# Editing a nanobody against a DUF2442 domain protein

Target, a DUF2442 domain-containing protein from Actinomycetota (possibly one domain of it): MSAPYEIRAVEYLGGHRLRLTFADGLVGDVDLAERFAGRVGPMFESLRDADYFARVSIDEELGTIVWPNGADLAPDVLHDQAMSLT

Starting nanobody, numbered sequentially along the chain: QVKLEESGGGLVQAGGSLRLSCAASERRFRYNAMAWFRQAPGAEREFVAVISGSNGRTYYADSVKGRFTISRDNAKVTVYLQMNNLKREDTAVYFCAVFEGVARLTSEKDYDYWGQGTQVTVSS

A model of the two together, with the target as the first chain:
Amino acid sequence: MSAPYEIRAVEYLGGHRLRLTFADGLVGDVDLAERFAGRVGPMFESLRDADYFARVSIDEELGTIVWPNGADLAPDVLHDQAMSLT
Amino acid sequence: QVKLEESGGGLVQAGGSLRLSCAASERRFRYNAMAWFRQAPGAEREFVAVISGSNGRTYYADSVKGRFTISRDNAKVTVYLQMNNLKREDTAVYFCAVFEGVARLTSEKDYDYWGQGTQVTVSS
């Protein structure tokens, strides 16, 4: 079950910026600073801290980026964002 | 402002069926995990079912497995709960919730946005 927006790799670029590689071959940079500037869910509060944010990894079952506390982001949304910035 | 709007609740006889709907106000949630919880009078809010919009996978509480079906329409950013063979124990306020990720989480503390709830009452 592989959708084109599944995330296959992530590279931390500093701050709240990531380089994402998607299943459809897209490679794009996203900046999530604005995403965390306002209200966030309780699991996402720790992600405001750039040192914690840097601990991002891939969850292959979910097909997206995850953090150690279990937070994840919808890869479809990240794919849309990566396309609009490229 | 995130808004979740539940509908479809009501009074139904035991053995009957109801279908709940929950629409999210923002299209950015069309792939996020959406869940149903319920709260009977005097009880804690309990997990019912969850569906991930990204891969469509579901998970159900044991008490409703086989009787309830969660589904979604990603274009309308709407989740549904089809409730069949209803029992008096299913009487509760049913809440829709959204997690800002895609994991199928079963704890209420993990969900970011909540609806106001819709009452389901199962009579004899």
């Amino acid at each position: 079950m592989s959708a084109p927006y599944e995330i296959r790799a992530v590279e931390y670029l500093g701050g709240h910026r990531l380089r994402l590689t998607f299943a459809d071959g897209l490679v794009g940079d996203v900046d999530l600073a604005e995403r965390f500037a306002g209200r966030v869910g309780p699991m996402f509060e720790s992600l405001r801290d750039a040192d914690y944010f840097a601990r991002v990894s891939i969850d292959e079952e979910l097909g997206t980026i995850v953090w150690p506390n279990g937070a994840d982001l919808a890869p479809d949304v990240l794919h849309d964002q990566a396309m609009s910035l490229t | 402002q995130v808004k979740l709007e539940e509908s479809g609740g009501g009074l139904v006889q035991a053995g009957g069926s109801l279908r709940l709907s929950c629409a999210a106000s923002e299209r950015r949630f069309r792939y996020n995990a959406m869940a149903w919880f319920r709260q009977a009078p005097g009880a804690e809010r309990e997990f019912v079912a969850v569906i991930s919009g990204s891969n469509g996978r579901t998970y159900y509480a044991d008490s409703v497995k086989g009787r309830f079906t969660i589904s979604r329409d990603n274009a309308k950013v709407t989740v549904y709960l089809q409730m069949n063979n209803l029992k008096r124990e299913d009487t509760a306020v049913y809440f829709c919730a959204v997690f800002e990720g895609v994991a199928r989480l079963t704890s209420e503390k993990d969900y970011d946005y909540w609806g106001q709830g819709t009452q389901v009452t199962v009579s004899s």

The target site combined acidic loop residues (Glu6, Glu61, Asp72), helical Arg35 and Asp76, and hydrophobic side chains such as Met43, Phe44 and Leu62. All structures and binding effects here, however believable, were computed and not measured.

Each variant was built on the best design so far, called the reference, and compared with it. The starting nanobody, the first reference, could not be placed reliably on the target.

## 1. Position 103

Histidine in place of Ala103, in CDR3, ranked worse. Neither design had a dependable binding mode, so contacts offered no explanation.

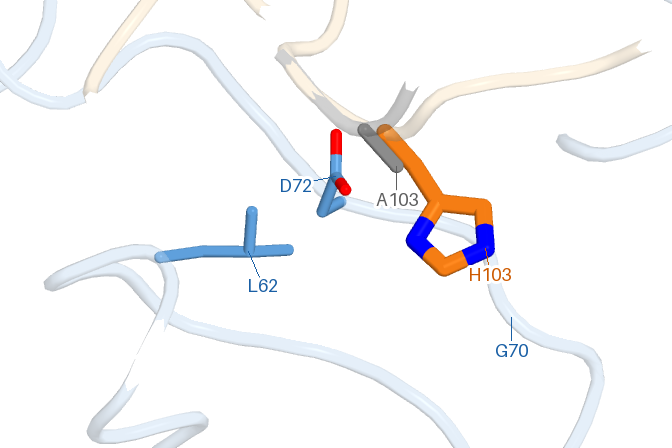
Histidine in place of Ala103 near target Leu62, Gly70 and Asp72, with the old side chain gray, the new one orange and the target blue. In every panel, a dashed line is a polar contact in that particular model; only those that persist from model to model count as bonds in the text.

## 2. Position 104

Isoleucine in place of Arg104, in CDR3, was predicted to improve binding greatly and became the reference. The nanobody now had a defined pose, although Ile104 made no lasting contact with the target. The effect may have been indirect, perhaps through the loop's shape.

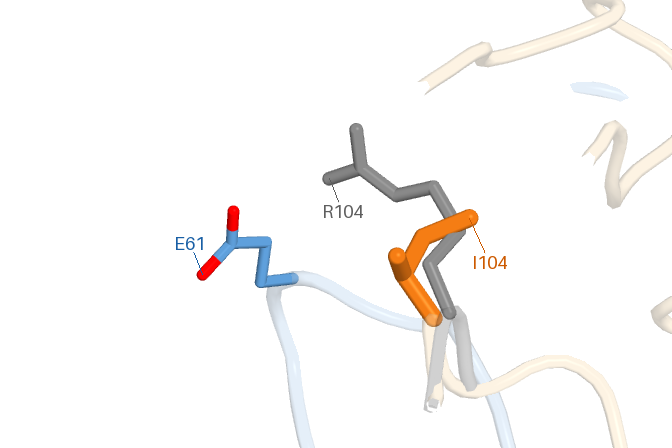
Isoleucine in place of Arg104, with target Glu61.

## 3. Positions 54 and 57

With phenylalanine in place of Ser54 and tryptophan in place of Arg57, computed binding went down sharply. In CDR2, Ser54 had hydrogen-bonded to target Tyr5, and Arg57 had grazed target Leu62. The variant had no reliable pose, possibly because one or both rings were too bulky.

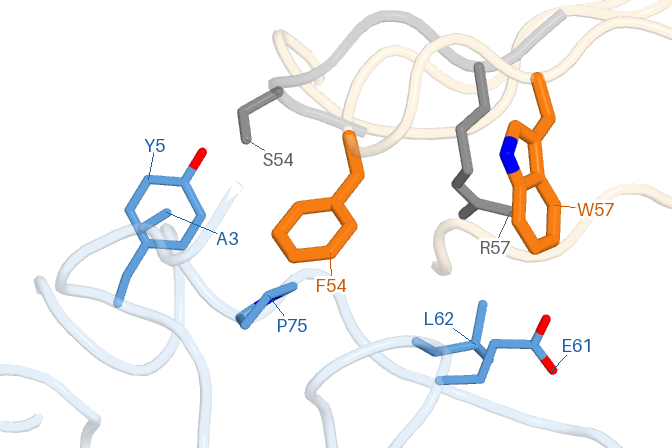
Phenylalanine at 54 and tryptophan at 57, with target Tyr5, Glu61 and Leu62.

## 4. Position 31

Leucine in place of Tyr31, in CDR1, was predicted to be neutral and was not kept. Leucine retained tyrosine's packing against target Tyr5 and Asp76 and added Pro75, so the ring seemed dispensable. Elsewhere, gains and losses may have cancelled: binder Arg57 and Asp110 picked up target contacts, while Ser54 and Glu100 lost hydrogen bonds.

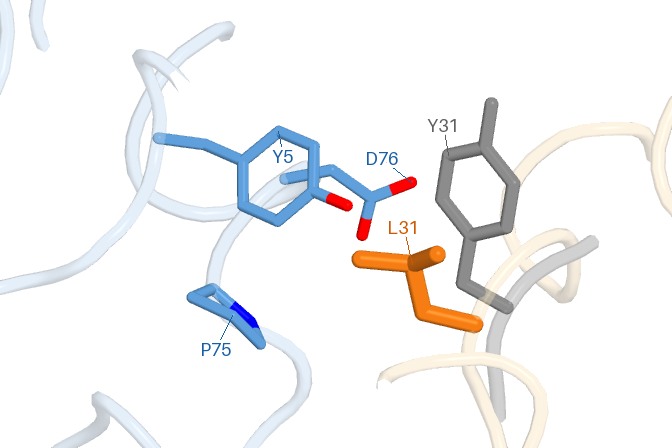
Leucine in place of Tyr31, with target Tyr5, Pro75 and Asp76.

## 5. Positions 100 and 105

Phenylalanine in place of Glu100, with alanine in place of Leu105, ranked far worse. In CDR3, Glu100 had rested against target Phe44 and shared a backbone hydrogen bond with Ala74, while Leu105 had brushed target Met43. The pose became uncertain, and either edit could have been responsible.

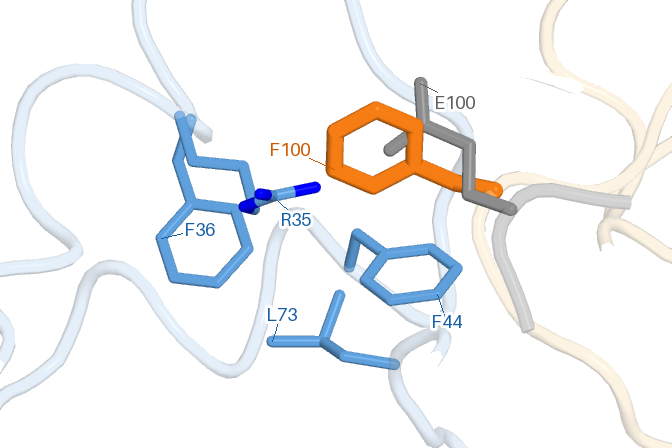
Phenylalanine in place of Glu100, with target Arg35, Phe36, Phe44 and Leu73.

## 6. Positions 55 and 112

The modelled interaction got stronger with arginine in place of Asn55 and threonine in place of Asp112, and this became the reference. Asn55, in CDR2, had lacked a stable partner. Arginine, long and positive, formed a salt bridge with target Glu6 and a hydrogen bond to the Glu61 backbone.

In CDR3, Thr112 kept aspartate's contact with target Gly41 but not Phe44. Binder Asp110 settled against target Met43, and binder Glu100 swapped its hydrogen bond with Ala74 for one to the Gly41 backbone. The salt bridge was a plausible contributor, but neither edit was tested alone.

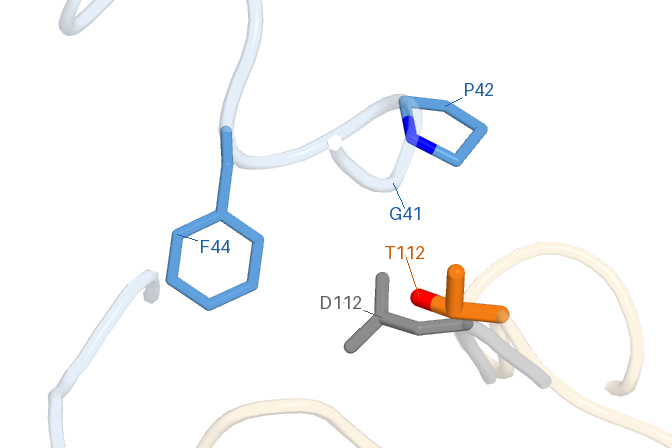
Threonine in place of Asp112, with target Gly41, Pro42 and Phe44.

## 7. Positions 30 and 31

Leucine in place of Arg30 and tryptophan in place of Tyr31 were together predicted to impair binding. In CDR1, Arg30 had formed salt bridges with target Asp76 and Asp80, which uncharged leucine could not replace. Trp31 still met target Asp76 but lost Tyr5. Either loss may have mattered.

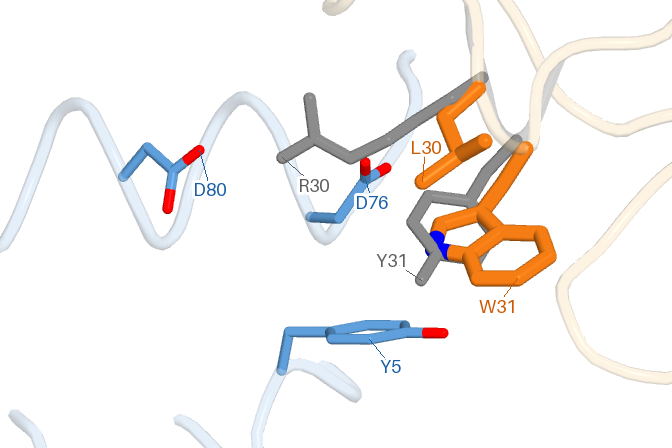
Leucine at 30 and tryptophan at 31, with target Tyr5, Asp76 and Asp80.

## 8. Positions 57 and 113

Lysine in place of Arg57, with phenylalanine in place of Tyr113, left computed binding about level and was not adopted. Lysine turned arginine's faint contact with target Glu61 into a salt bridge, while CDR3's Phe113 lost tyrosine's marginal contact with target Arg39. The new bridge brought no net gain, perhaps because exposed charges are already well solvated.

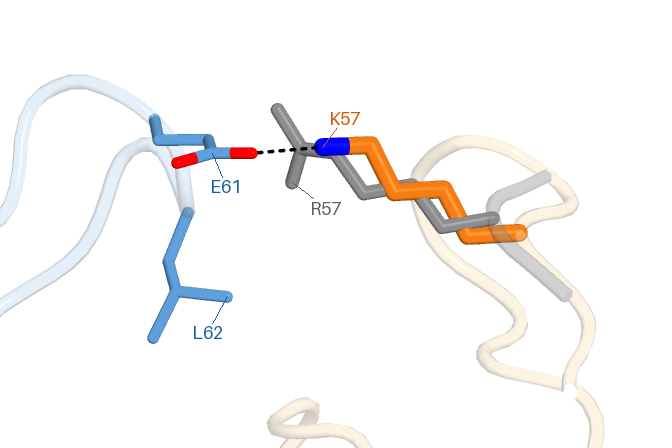
Lysine in place of Arg57, with target Glu61 and Leu62.

## 9. Positions 55 and 104

Glutamate in place of Arg55, plus serine in place of Ile104, was predicted to be strongly deleterious. The links to target Glu6 and the Glu61 backbone vanished, Glu55 only skimmed Glu61, and the nanobody moved. Charge repulsion was a reasonable suspect. Serine, like isoleucine, held no target contact, but it could have undone the earlier gain at 104.

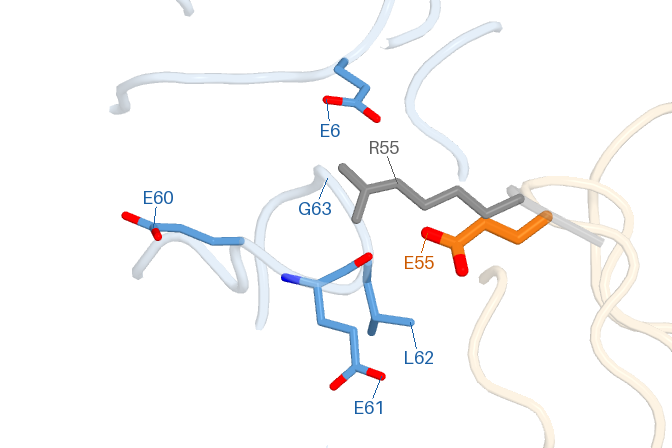
Glutamate in place of Arg55, with target Glu6, Glu60, Glu61 and Leu62.

## 10. Position 54

Tyrosine in place of Ser54 ranked worse. Serine had only grazed target Leu62, whereas tyrosine lay against Tyr5, Glu6 and Leu62 and hydrogen-bonded to Glu6. These richer contacts did not explain the decline, though the ring may have crowded the patch used by binder Arg55.

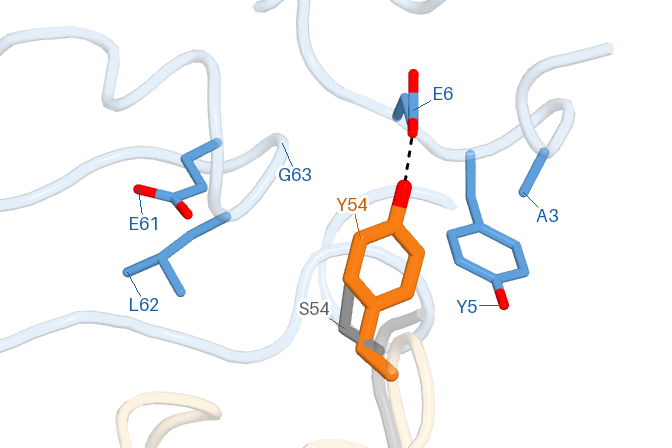
Tyrosine in place of Ser54, with target Tyr5, Glu6, Glu61 and Leu62.

## 11. Position 101

Alanine in place of Gly101, in CDR3, made the modelled interaction much weaker. Glycine had lightly touched target Phe44, Asp72 and Leu73, and adding just a methyl group left no trustworthy pose. Probably the space was too tight, or the loop needed a backbone conformation that favors glycine.

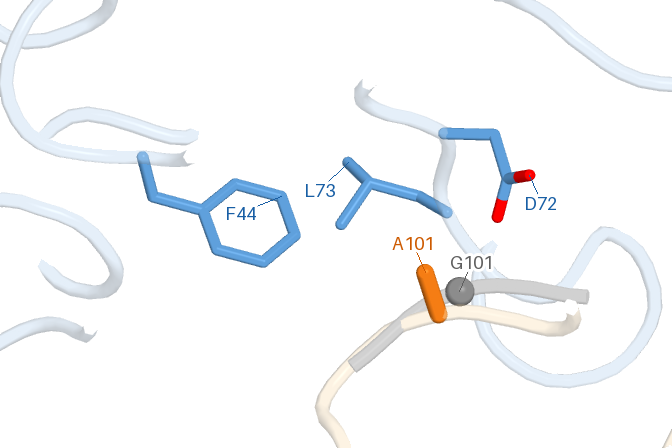
Alanine in place of Gly101, with target Phe44, Asp72 and Leu73.

## 12. Positions 99 and 100

Computed binding went down steeply with glutamine in place of Phe99 and leucine in place of Glu100. CDR3's Phe99 had nestled against target Met43 and Phe44, whereas polar glutamine merely brushed Asp72. Leu100 touched target Arg35, Phe44 and Leu73 and bonded to the Ala74 backbone, but lost glutamate's salt bridge with Arg35 and hydrogen bond to Gly41. Binder Arg30, Asp110 and Thr112 also lost contacts, suggesting wider disruption, although Lys109 gained one with target Pro42.

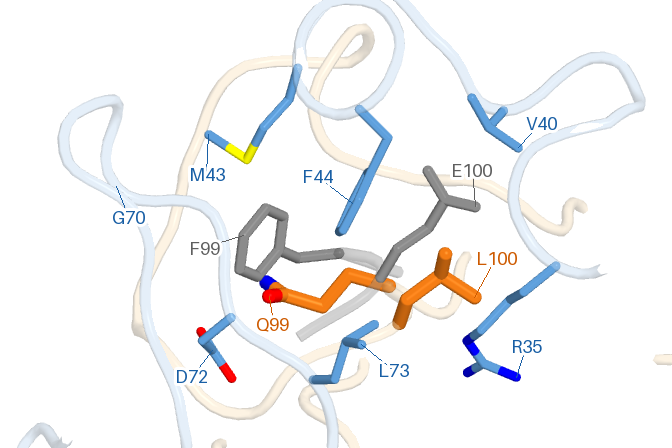
Glutamine at 99 and leucine at 100, with target Arg35, Met43, Phe44 and Asp72.

## 13. Position 103

Histidine in place of Ala103, now tried on the current reference, was predicted to impair binding. It kept alanine's backbone hydrogen bond to target Asp72, leaned on that residue and added a hydrogen bond to the Gly70 backbone. The contacts gave no reason for the drop, but both histidine variants suggested a preference for the smaller side chain.

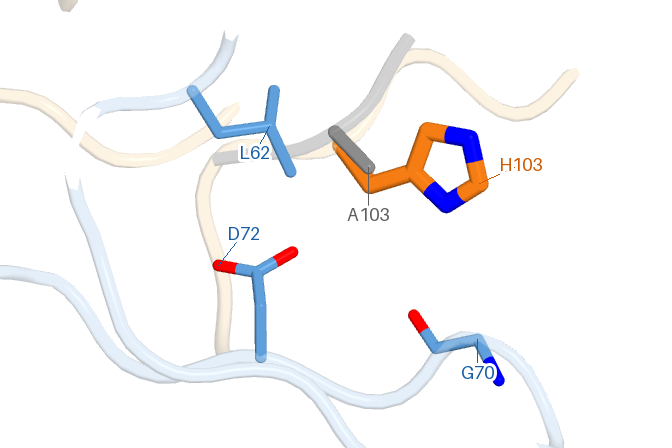
Histidine in place of Ala103, with target Leu62, Gly70 and Asp72.

## 14. Positions 30 and 55

Tyrosine in place of Arg30, with histidine in place of Arg55, ranked much worse. Tyr30 scarcely reached target Asp76, His55 found no regular partner, and both arginines' salt bridges were gone. The nanobody repositioned, and its Asp110 and Thr112 lost their target contacts. Largely neutral rings apparently could not replace positive charges facing acidic patches.

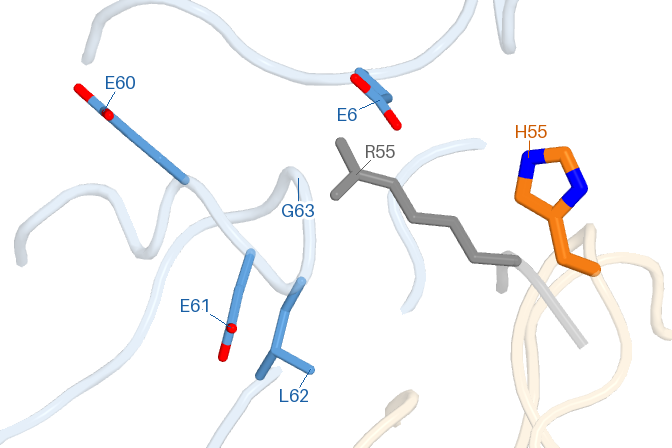
Histidine in place of Arg55, with target Glu6, Glu60, Glu61 and Leu62.

## 15. Positions 57 and 102

Methionine in place of Arg57 and leucine in place of Val102 weakened the modelled interaction substantially. Met57 kept a faint contact with target Leu62 but lost Glu61. In CDR3, Leu102 retained valine's backbone hydrogen bond to target Asp72 and its contact with Ala74, but traded Leu62 for Pro75. A poorer fit at 102 or the lost charge at 57 could have been to blame.

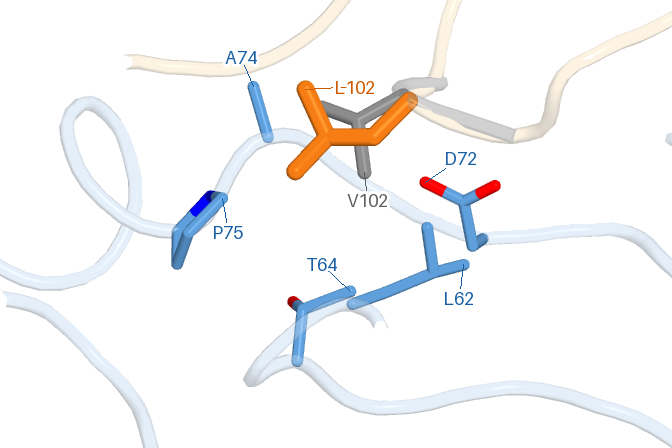
Leucine in place of Val102, with target Leu62, Asp72, Ala74 and Pro75.

## 16. Positions 99 and 100

Alanine in place of Phe99, alongside leucine in place of Glu100, was predicted to be highly deleterious. Alanine fell short of target Met43 and Phe44. Leu100 again lay against target Phe44 and Leu73 without glutamate's bonds to Arg35 and Gly41, and binder Thr112 also lost Gly41. Because this and variant 12 shared Leu100, the cost of removing Phe99 stayed unresolved.

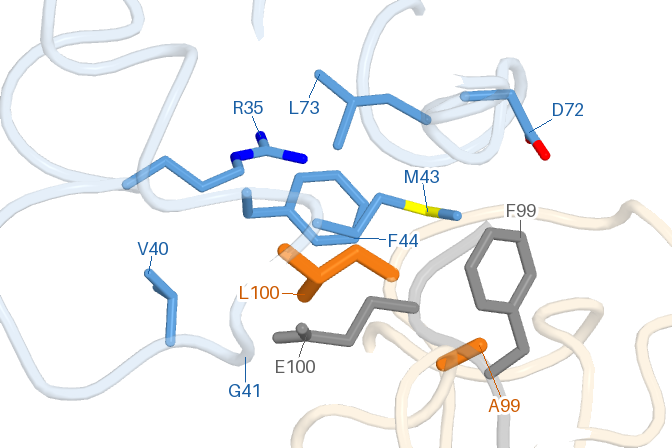
Alanine at 99 and leucine at 100, with target Arg35, Gly41, Met43 and Phe44.

## 17. Positions 30 and 102

With tryptophan in place of Arg30 and proline in place of Val102, the design ranked far worse, and no credible pose remained. Tryptophan could not reproduce the salt bridges to target Asp76 and Asp80. Proline, rigid and lacking an amide hydrogen, may have disturbed the backbone bond to target Asp72.

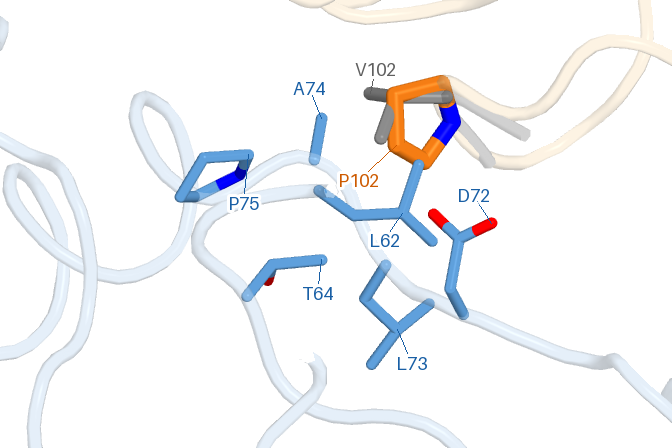
Proline in place of Val102, overlaid on the earlier design's pose, with target Leu62, Asp72 and Ala74.

## 18. Positions 31 and 54

Computed binding went up with leucine in place of Tyr31 and threonine in place of Ser54, and both edits were kept. Leucine again added target Pro75 to the contacts with Tyr5 and Asp76, while threonine, like serine, only grazed target Leu62. Leucine alone had been neutral on an earlier reference, so the gain could have come from threonine, the combination or the changed background.

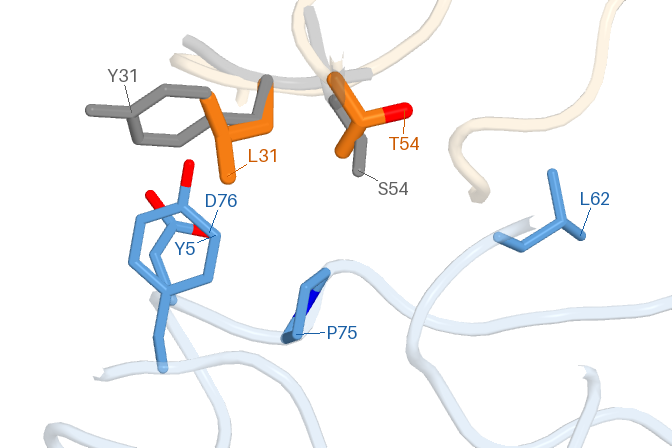
Leucine at 31 and threonine at 54, with target Tyr5, Leu62, Pro75 and Asp76.

## The resulting design

Variant 18 was the best overall, ranking far better than the start, with a confidently predicted interface. It carried five edits: Leu31, Thr54, Arg55, Ile104 and Thr112.

Final sequence: QVKLEESGGGLVQAGGSLRLSCAASERRFRLNAMAWFRQAPGAEREFVAVISGTRGRTYYADSVKGRFTISRDNAKVTVYLQMNNLKREDTAVYFCAVFEGVAILTSEKDYTYWGQGTQVTVSS

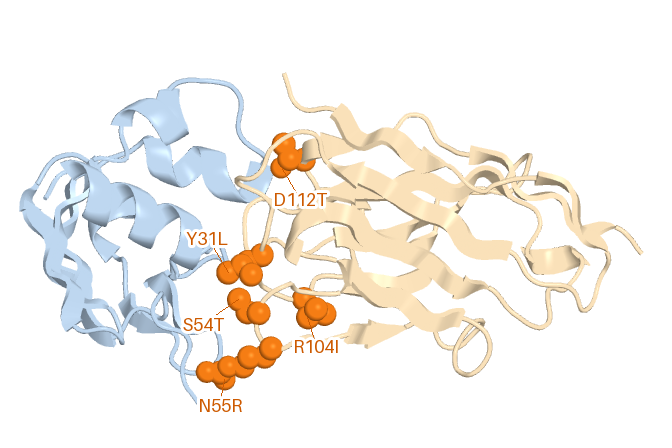
The final complex, with the target pale blue, the binder pale orange and the changed side chains as orange spheres.

## What this target wants from a binder

The predictions favored an interface centered on CDR3. Binder Phe99, Leu105 and Asp110 lay against target Met43, with the Phe99 ring also meeting Phe44, and Thr112 rested on target Gly41. Glu100 supplied a negative charge for target Arg35. Next came compact residues: glycine at 101, valine at 102 against target Leu62 and Ala74, and alanine at 103, the last two bonding through their backbones to target Asp72. Isoleucine was strongly preferred to arginine at 104, despite having no lasting contact.

On the flanks, the models favored arginines at binder positions 30 and 55, facing target Asp76 and Glu6, with leucine at 31 and a small hydroxyl side chain at 54.

They argued against larger side chains at 101 and 103 and aromatic rings at 54. On the less certain evidence of paired edits, they also disfavored removing the charges at 30, 55 or 100, or replacing Phe99 or Val102. Extra contacts alone did not reliably improve predicted binding.